A minibinder against a TolC family protein from Thermoclostridium stercorarium

Target sequence: MKKKVYEFEKAKKDLYDAETDLEVSIRNAYNELLTASDALDLALRREELENSRFKTLEIKYNAGVISRRDMIDTEISLLARRQATLEAICDFNIKNDVLRNLIEFE

Starting binder: MSPSDSFRDLLRQLEELLEKRKEDGDDDDDQELIDELLQLFIKEAKRFFDLYEEGSKSSDPEEREEGERLLEYLPASLAAVIKAAEAQ

In silico complex, binder last:
Amino acid sequence: MKKKVYEFEKAKKDLYDAETDLEVSIRNAYNELLTASDALDLALRREELENSRFKTLEIKYNAGVISRRDMIDTEISLLARRQATLEAICDFNIKNDVLRNLIEFE
Amino acid sequence: MSPSDSFRDLLRQLEELLEKRKEDGDDDDDQELIDELLQLFIKEAKRFFDLYEEGSKSSDPEEREEGERLLEYLPASLAAVIKAAEAQ
Repeated sequence: MKKKVYEFEKAKKDLYDAETDLEVSIRNAYNELLTASDALDLALRREELENSRFKTLEIKYNAGVISRRDMIDTEISLLARRQATLEAICDFNIKNDVLRNLIEFE
Repeated sequence: MSPSDSFRDLLRQLEELLEKRKEDGDDDDDQELIDELLQLFIKEAKRFFDLYEEGSKSSDPEEREEGERLLEYLPASLAAVIKAAEAQ
């Protein structure tokens, strides 16, 4: 009788400890996802602005108003922004997958 | 391997990666966005290569130097994008 009660109370404690550890893991994964989401939003805003600037300078270049050097500088800047956005989206997806796997723990 | 060969090889790798991602299909809006941005990146990388090839053939030393700036940047950028996309 006492041995079965002890085994039951131990199992209850082990379950509580496992649930607590899972809650901490979910909270940490959620905070990392929020950080990645903010970084992605910033990257998208910066890329949008750079793309608009690129289109204006491309027109000026084709009209002979700006130099080939200026056009190359614009190309480098735009490509840097596209790279940053791709990296931010991929990081966001990784963080989202981590959180989803914790929530869908089966 | 020459810088232009390195660029062509990395660009081909990225094009193949995008084609494979599209063949696998997906119903996830986030994956479609990644593929759209990969397509734009590839388009701009090809434009960079065209500017390099144009500059490398010029009799003007300044145009050749401008082309070399692209070679310093572009392979590292392509490699970073491939690495990010492969992490998916």

The site was a helical surface of the TolC family protein, where Ile72, Ile76, Leu79, Leu86 and Ile89 formed a hydrophobic strip bordered by charged and polar residues. The 88-residue binder lay along it with its second and fourth helices. All structures and changes in binding were predicted by computation, and none was checked by experiment.

As far as binding the target went, Phe41Leu with Arg69Met was predicted to be highly detrimental. Binder Phe41 had rested on target Leu79, Gln83 and Leu86, and binder Arg69 had formed a salt bridge with target Asp73. Neither replacement held a steady contact, and the pose changed. The starting design remained the incumbent, the best so far and the basis of the next variant.

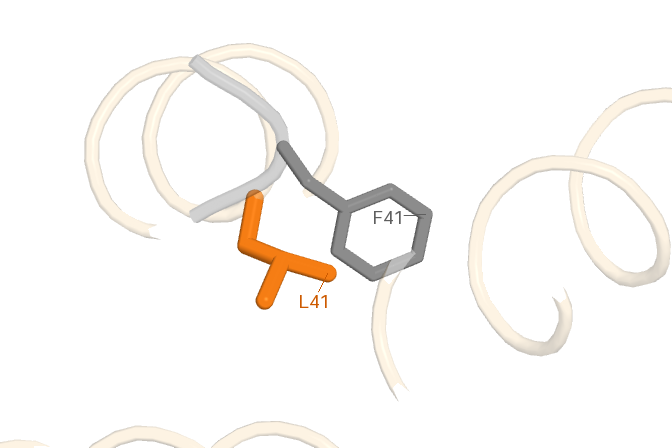
Phe41Leu with the old binder laid onto the new pose, the old side chain gray and the new orange; target residues, blue elsewhere, are too distant to draw. The close-ups each come from a single predicted structure, whose polar contacts are dashed; the text follows the consensus of the predictions, so the two can differ.

Carrying Leu37Phe and Ser77His, the binder was predicted to bind less readily. The new phenyl ring touched target Thr85 and Ile89 instead of Leu86. Binder His77 lacked serine's hydrogen bond to target Gln83, and binder Tyr73 lost its bond to the backbone of target Ala80, so the bulkier pair may have disturbed the fit.

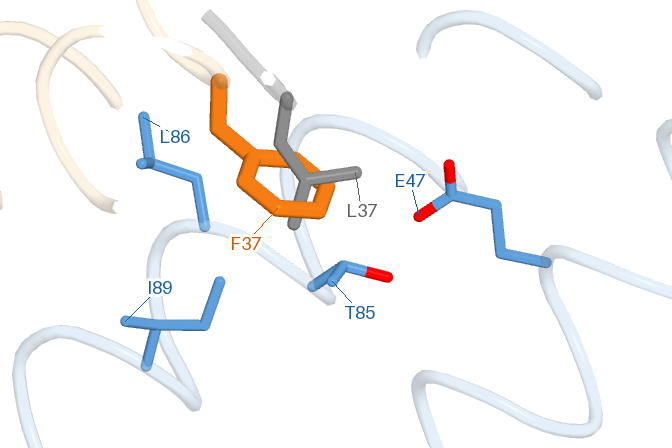
Leu37Phe beside target Thr85, Leu86 and Ile89.

Compared with the incumbent, Glu44Leu with Phe48Leu produced much looser predicted binding. Binder Glu44 had lain against target Arg82, and the Phe48 ring had covered target Glu75, Ile76 and Leu79. Leucine offers neither the charge nor the broad flat face, and the variant could not be placed reliably.

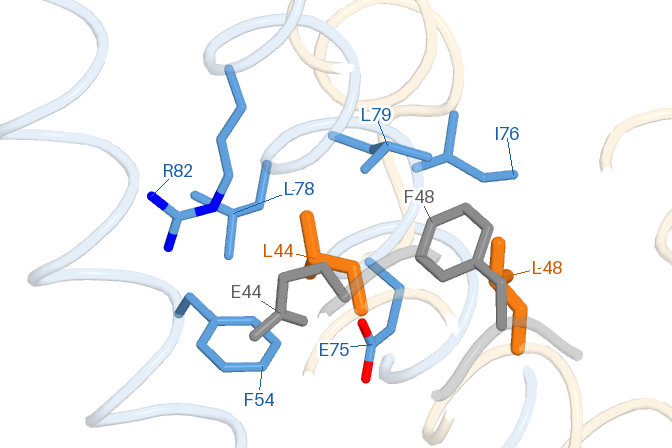
Glu44Leu and Phe48Leu laid onto the earlier pose, with target Glu75, Ile76, Leu79 and Arg82.

In the Glu44Leu and Tyr73His variant, the modelled hold on the target was far weaker. Binder Tyr73 had spanned target Ile76, Leu79 and Ala80, a nonpolar patch probably less suited to histidine. Again no dependable pose emerged, though the shared Glu44Leu could also have been responsible.

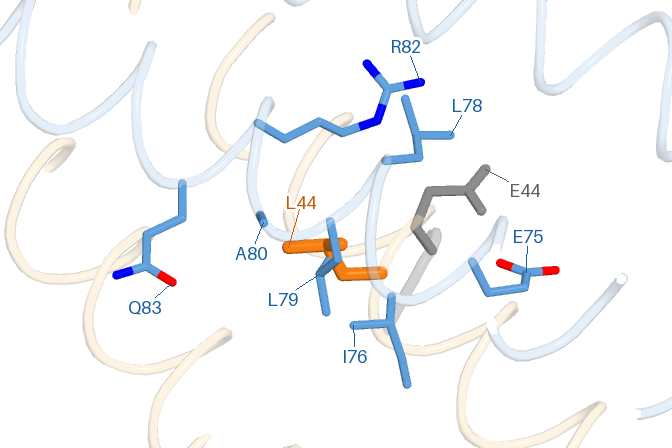
Glu44Leu laid onto the earlier pose, near target Leu78, Leu79 and Arg82.

For binding, Arg47Asn with Ala80Tyr was computed to be very detrimental. Binder Tyr80 gained a hydrogen bond to target Glu87, but the short, neutral Asn47 gave up a salt bridge to target Glu75. Binder Tyr73 also lost its bond to the target backbone.

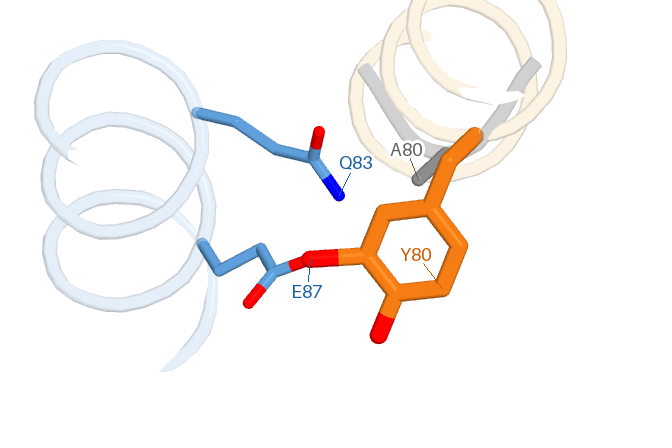
Ala80Tyr beside target Gln83 and Glu87.

With Glu44Gln and Ala45Gln, the binder was expected to bind less readily. Both glutamines reached target Leu79, and Gln44 hydrogen-bonded to target Arg82. These contacts may not have repaid removing a negative charge beside arginine and setting polar amides against leucine.

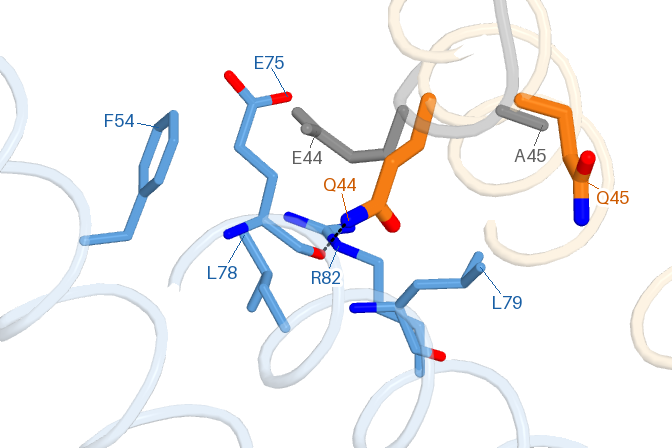
Glu44Gln and Ala45Gln near target Leu79 and Arg82.

Ile34Val with Val81Ser gave far looser predicted binding than the incumbent. Binder Ile34 had touched target Ile89, and binder Val81 had met target Gln83 and Leu86. Trimming nonpolar surface from both helices at once may explain why the model found no convincing pose.

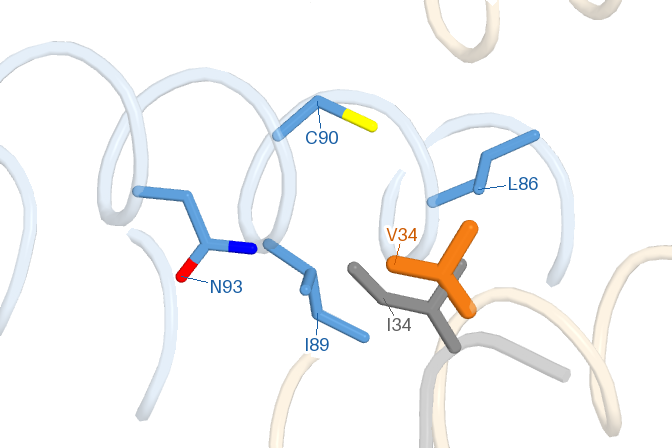
Ile34Val beside target Leu86 and Ile89.

In the Ile34Lys and Ala87Gly variant, the computed hold was weaker. Binder Lys34 lay against target Ile89 and Cys90, while position 87 still only grazed target Ile94. The contacts did not explain the decline, although charge on the hydrophobic strip or glycine in a helix could be costly.

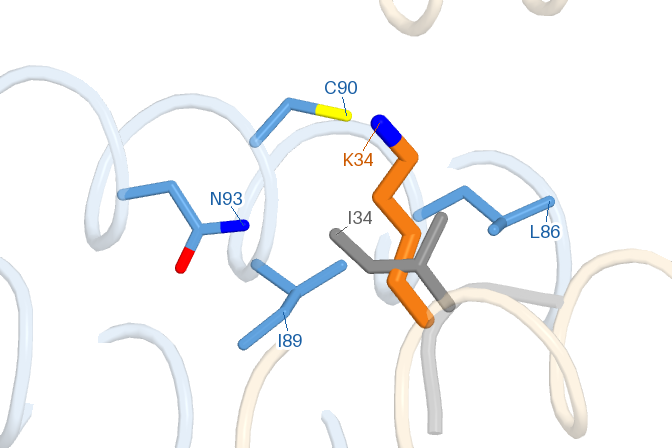
Ile34Lys beside target Ile89 and Cys90.

Asp30Val, Leu37Glu and Leu40Val together were predicted to benefit binding. Binder Asp30 had scarcely reached the target, whereas valine settled against target Phe92 and Asn93, a plausible but unisolated source of the gain. Binder Val40 kept the contact with target Arg82, and Glu37 touched target Leu86 and Ile89 despite the like charge of target Glu47 nearby. This variant became the incumbent.

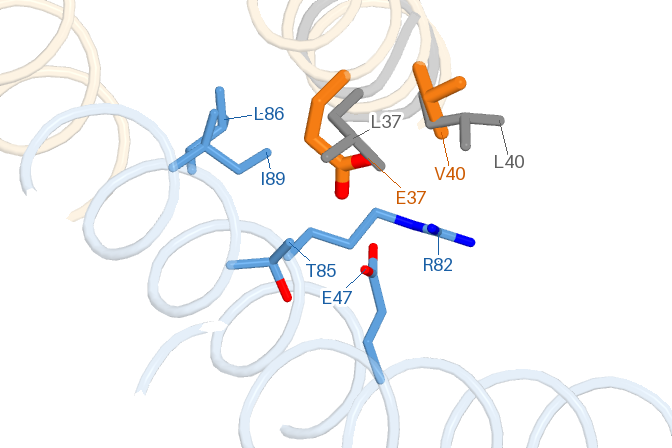
Leu37Glu and Leu40Val with target Glu47, Arg82, Leu86 and Ile89.

Given Gln31Glu, Glu63His and Val81Ile, the binder was predicted to bind about as before. Glu31 and His63 made hydrogen bonds to target Asn93 and Arg68 respectively, and Ile81 kept valine's partners. Losses elsewhere, including binder Leu51's backbone bond to target Arg68, may have offset the gains. The substitutions were not kept.

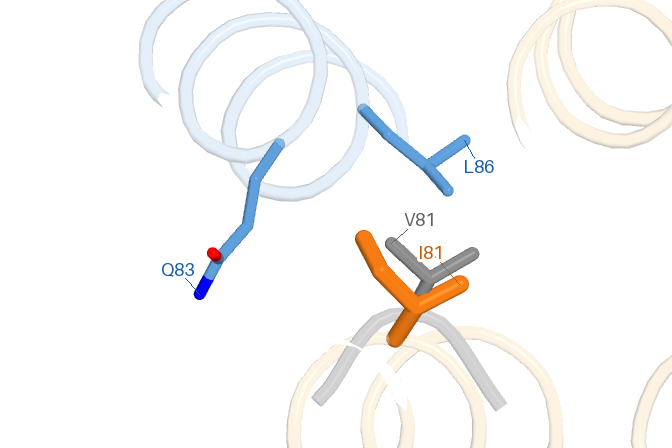
Val81Ile beside target Gln83 and Leu86.

Against the incumbent, Arg47Lys, Val81Tyr and Gln88Tyr produced much looser modelled binding. Binder Arg47 had by now paired with target Glu58, and Gln88 had hydrogen-bonded to target Asn93. Tyrosine may have been too large for valine's place against target Gln83 and Leu86, but without a reliable pose the cause stayed uncertain.

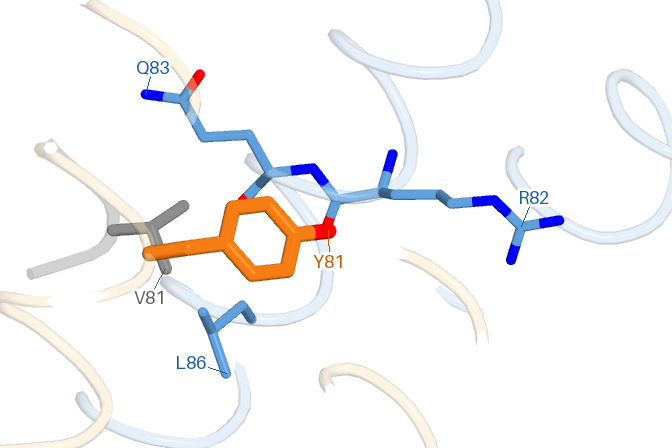
Val81Tyr near target Arg82, Gln83 and Leu86.

In the Glu37Val, Glu66Gln and Leu74Phe variant, the predicted hold was weaker. Binder Val37 touched target Leu86 but not Ile89, and Gln66 lost the salt bridge to target Arg68. Binder Phe74 reached target Ile76 and Leu79 while its neighbor Tyr73 left target Leu79 and Ala80, suggesting that the rings competed for space.

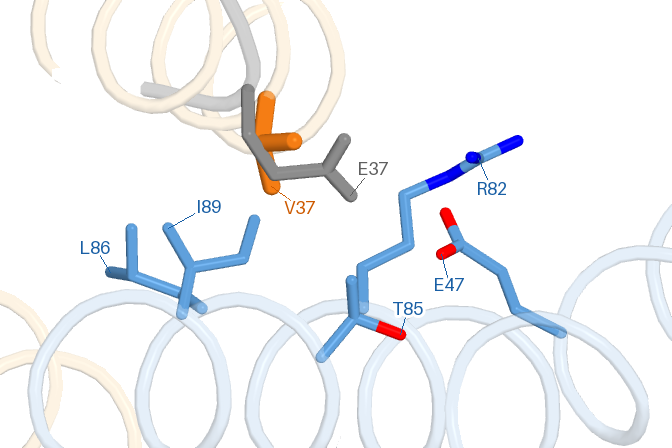
Glu37Val near target Glu47, Leu86 and Ile89.

As far as predicted binding went, Phe41His with Glu63Lys was neutral. Binder His41 retained target Leu79 and Gln83 but not Leu86, and Lys63 let go of target Arg68. A flat ring at 41 may have preserved what leucine could not, though the accompanying substitutions differed. The incumbent stayed.

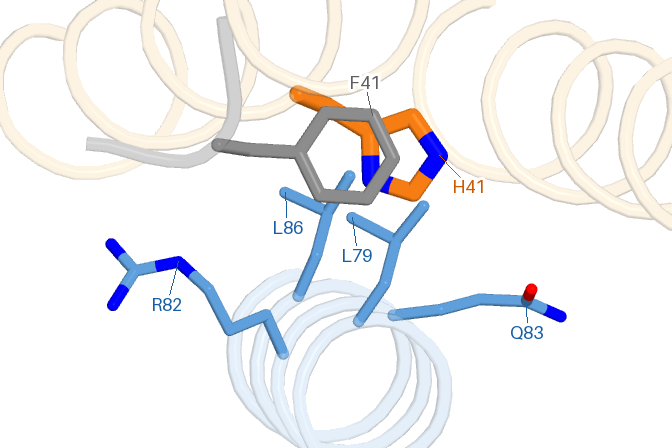
Phe41His beside target Leu79, Gln83 and Leu86.

Bearing Glu37Leu and Glu66Leu, the binder was expected to bind much as before. Leu37 removed a like charge near target Glu47. Leu66 kept glutamate's packing without its salt bridge to target Arg68, which binder Glu63 took over, perhaps in compensation. Neither substitution was carried forward.

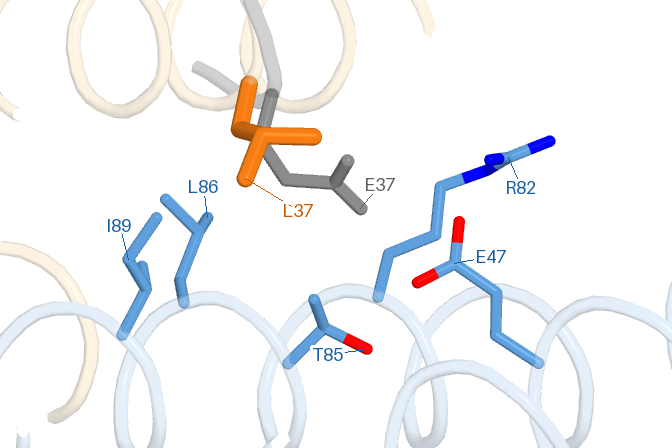
Glu37Leu near target Glu47, Leu86 and Ile89.

Glu66Arg, Arg69Glu and Val81Ala produced computed binding about equal to that of the incumbent, which was retained. The salt bridge to target Asp73 passed from binder position 69 to 66, suggesting that either could supply it. Binder Ala81 only brushed target Leu86, so valine's full bulk appeared dispensable here.

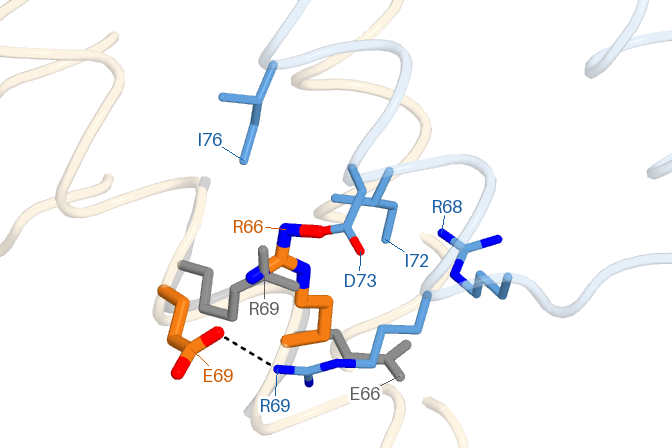
Glu66Arg and Arg69Glu with target Arg68, Arg69 and Asp73.

In the Val40Glu and Leu51Arg variant, the predicted hold was stronger. Binder Leu51 had leaned on target Glu75, whereas arginine formed salt bridges with both Glu58 and Glu75 of the target. Binder Glu40 remained against target Arg82, now with a complementary charge. Better charge matching at either position may have helped, and this variant became the incumbent.

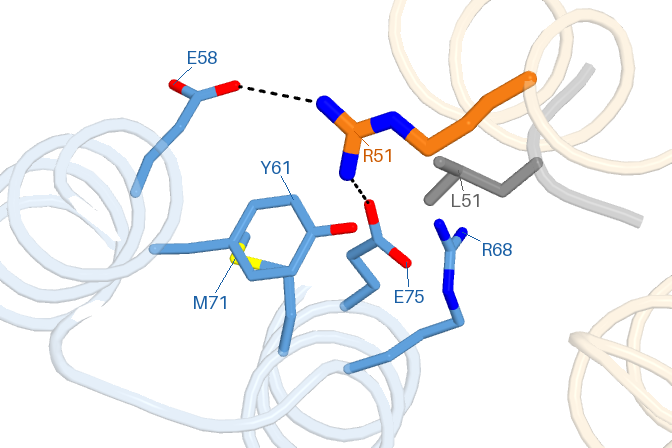
Leu51Arg among target Glu58, Arg68 and Glu75.

For binding, Arg51Asn with Gln88Met was predicted to be neutral. Binder Asn51 lost both salt bridges, while Met88 exchanged a hydrogen bond to target Asn93 for packing against target Ile89. Either that packing compensated or the bridges mattered less than they appeared to. The incumbent stood.

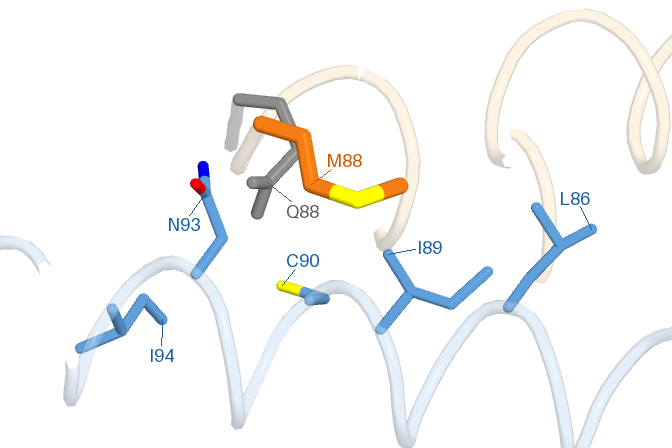
Gln88Met near target Ile89, Cys90 and Asn93.

With Ala45Val, Arg69Lys and Ala84Lys, the binder was modelled to bind about as before. Lys69 preserved the salt bridge to target Asp73, Val45 met target Leu79, and Lys84 extended to target Cys90, while binder Leu38 lost target Leu86. These substitutions were not adopted.

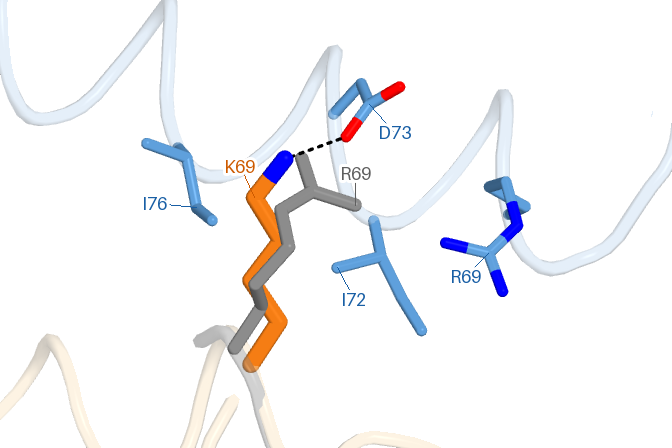
Arg69Lys beside target Arg69, Asp73 and Ile76.

The best design carried Asp30Val, Leu37Glu, Leu40Glu and Leu51Arg, and was predicted to bind far better than the start: MSPSDSFRDLLRQLEELLEKRKEDGDDDDVQELIDEELQEFIKEAKRFFDRYEEGSKSSDPEEREEGERLLEYLPASLAAVIKAAEAQ

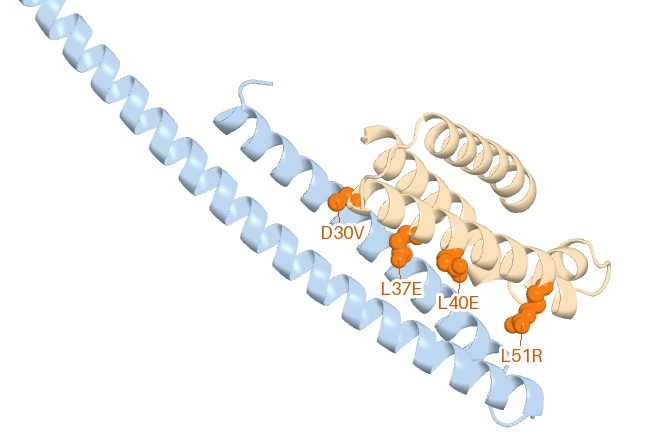
The final complex, with the target pale blue, the binder pale orange and side chains that differ from the start as orange spheres.

The predictions favored a binder that covered the target's hydrophobic strip, with rings at 41, 48 and 73 around target Leu79 and aliphatic side chains at 34, 38 and 81 around target Leu86. Binder Val30 extended this cover to target Phe92. Along the edges they favored complementary charge: binder glutamates at 37, 40 and 44 around target Arg82, arginines at 47 and 51 facing target Glu58 and Glu75, and a positive side chain within reach of target Asp73.

Binder positions 63 and 66 tolerated several chemistries. The predictions disfavored variants that neutralized Glu44, replaced Arg47 or Ile34, shrank Phe48 or Tyr73, or put leucine at 41 or serine or tyrosine at 81. Every variant combined substitutions, so each preference for a single position remained an inference.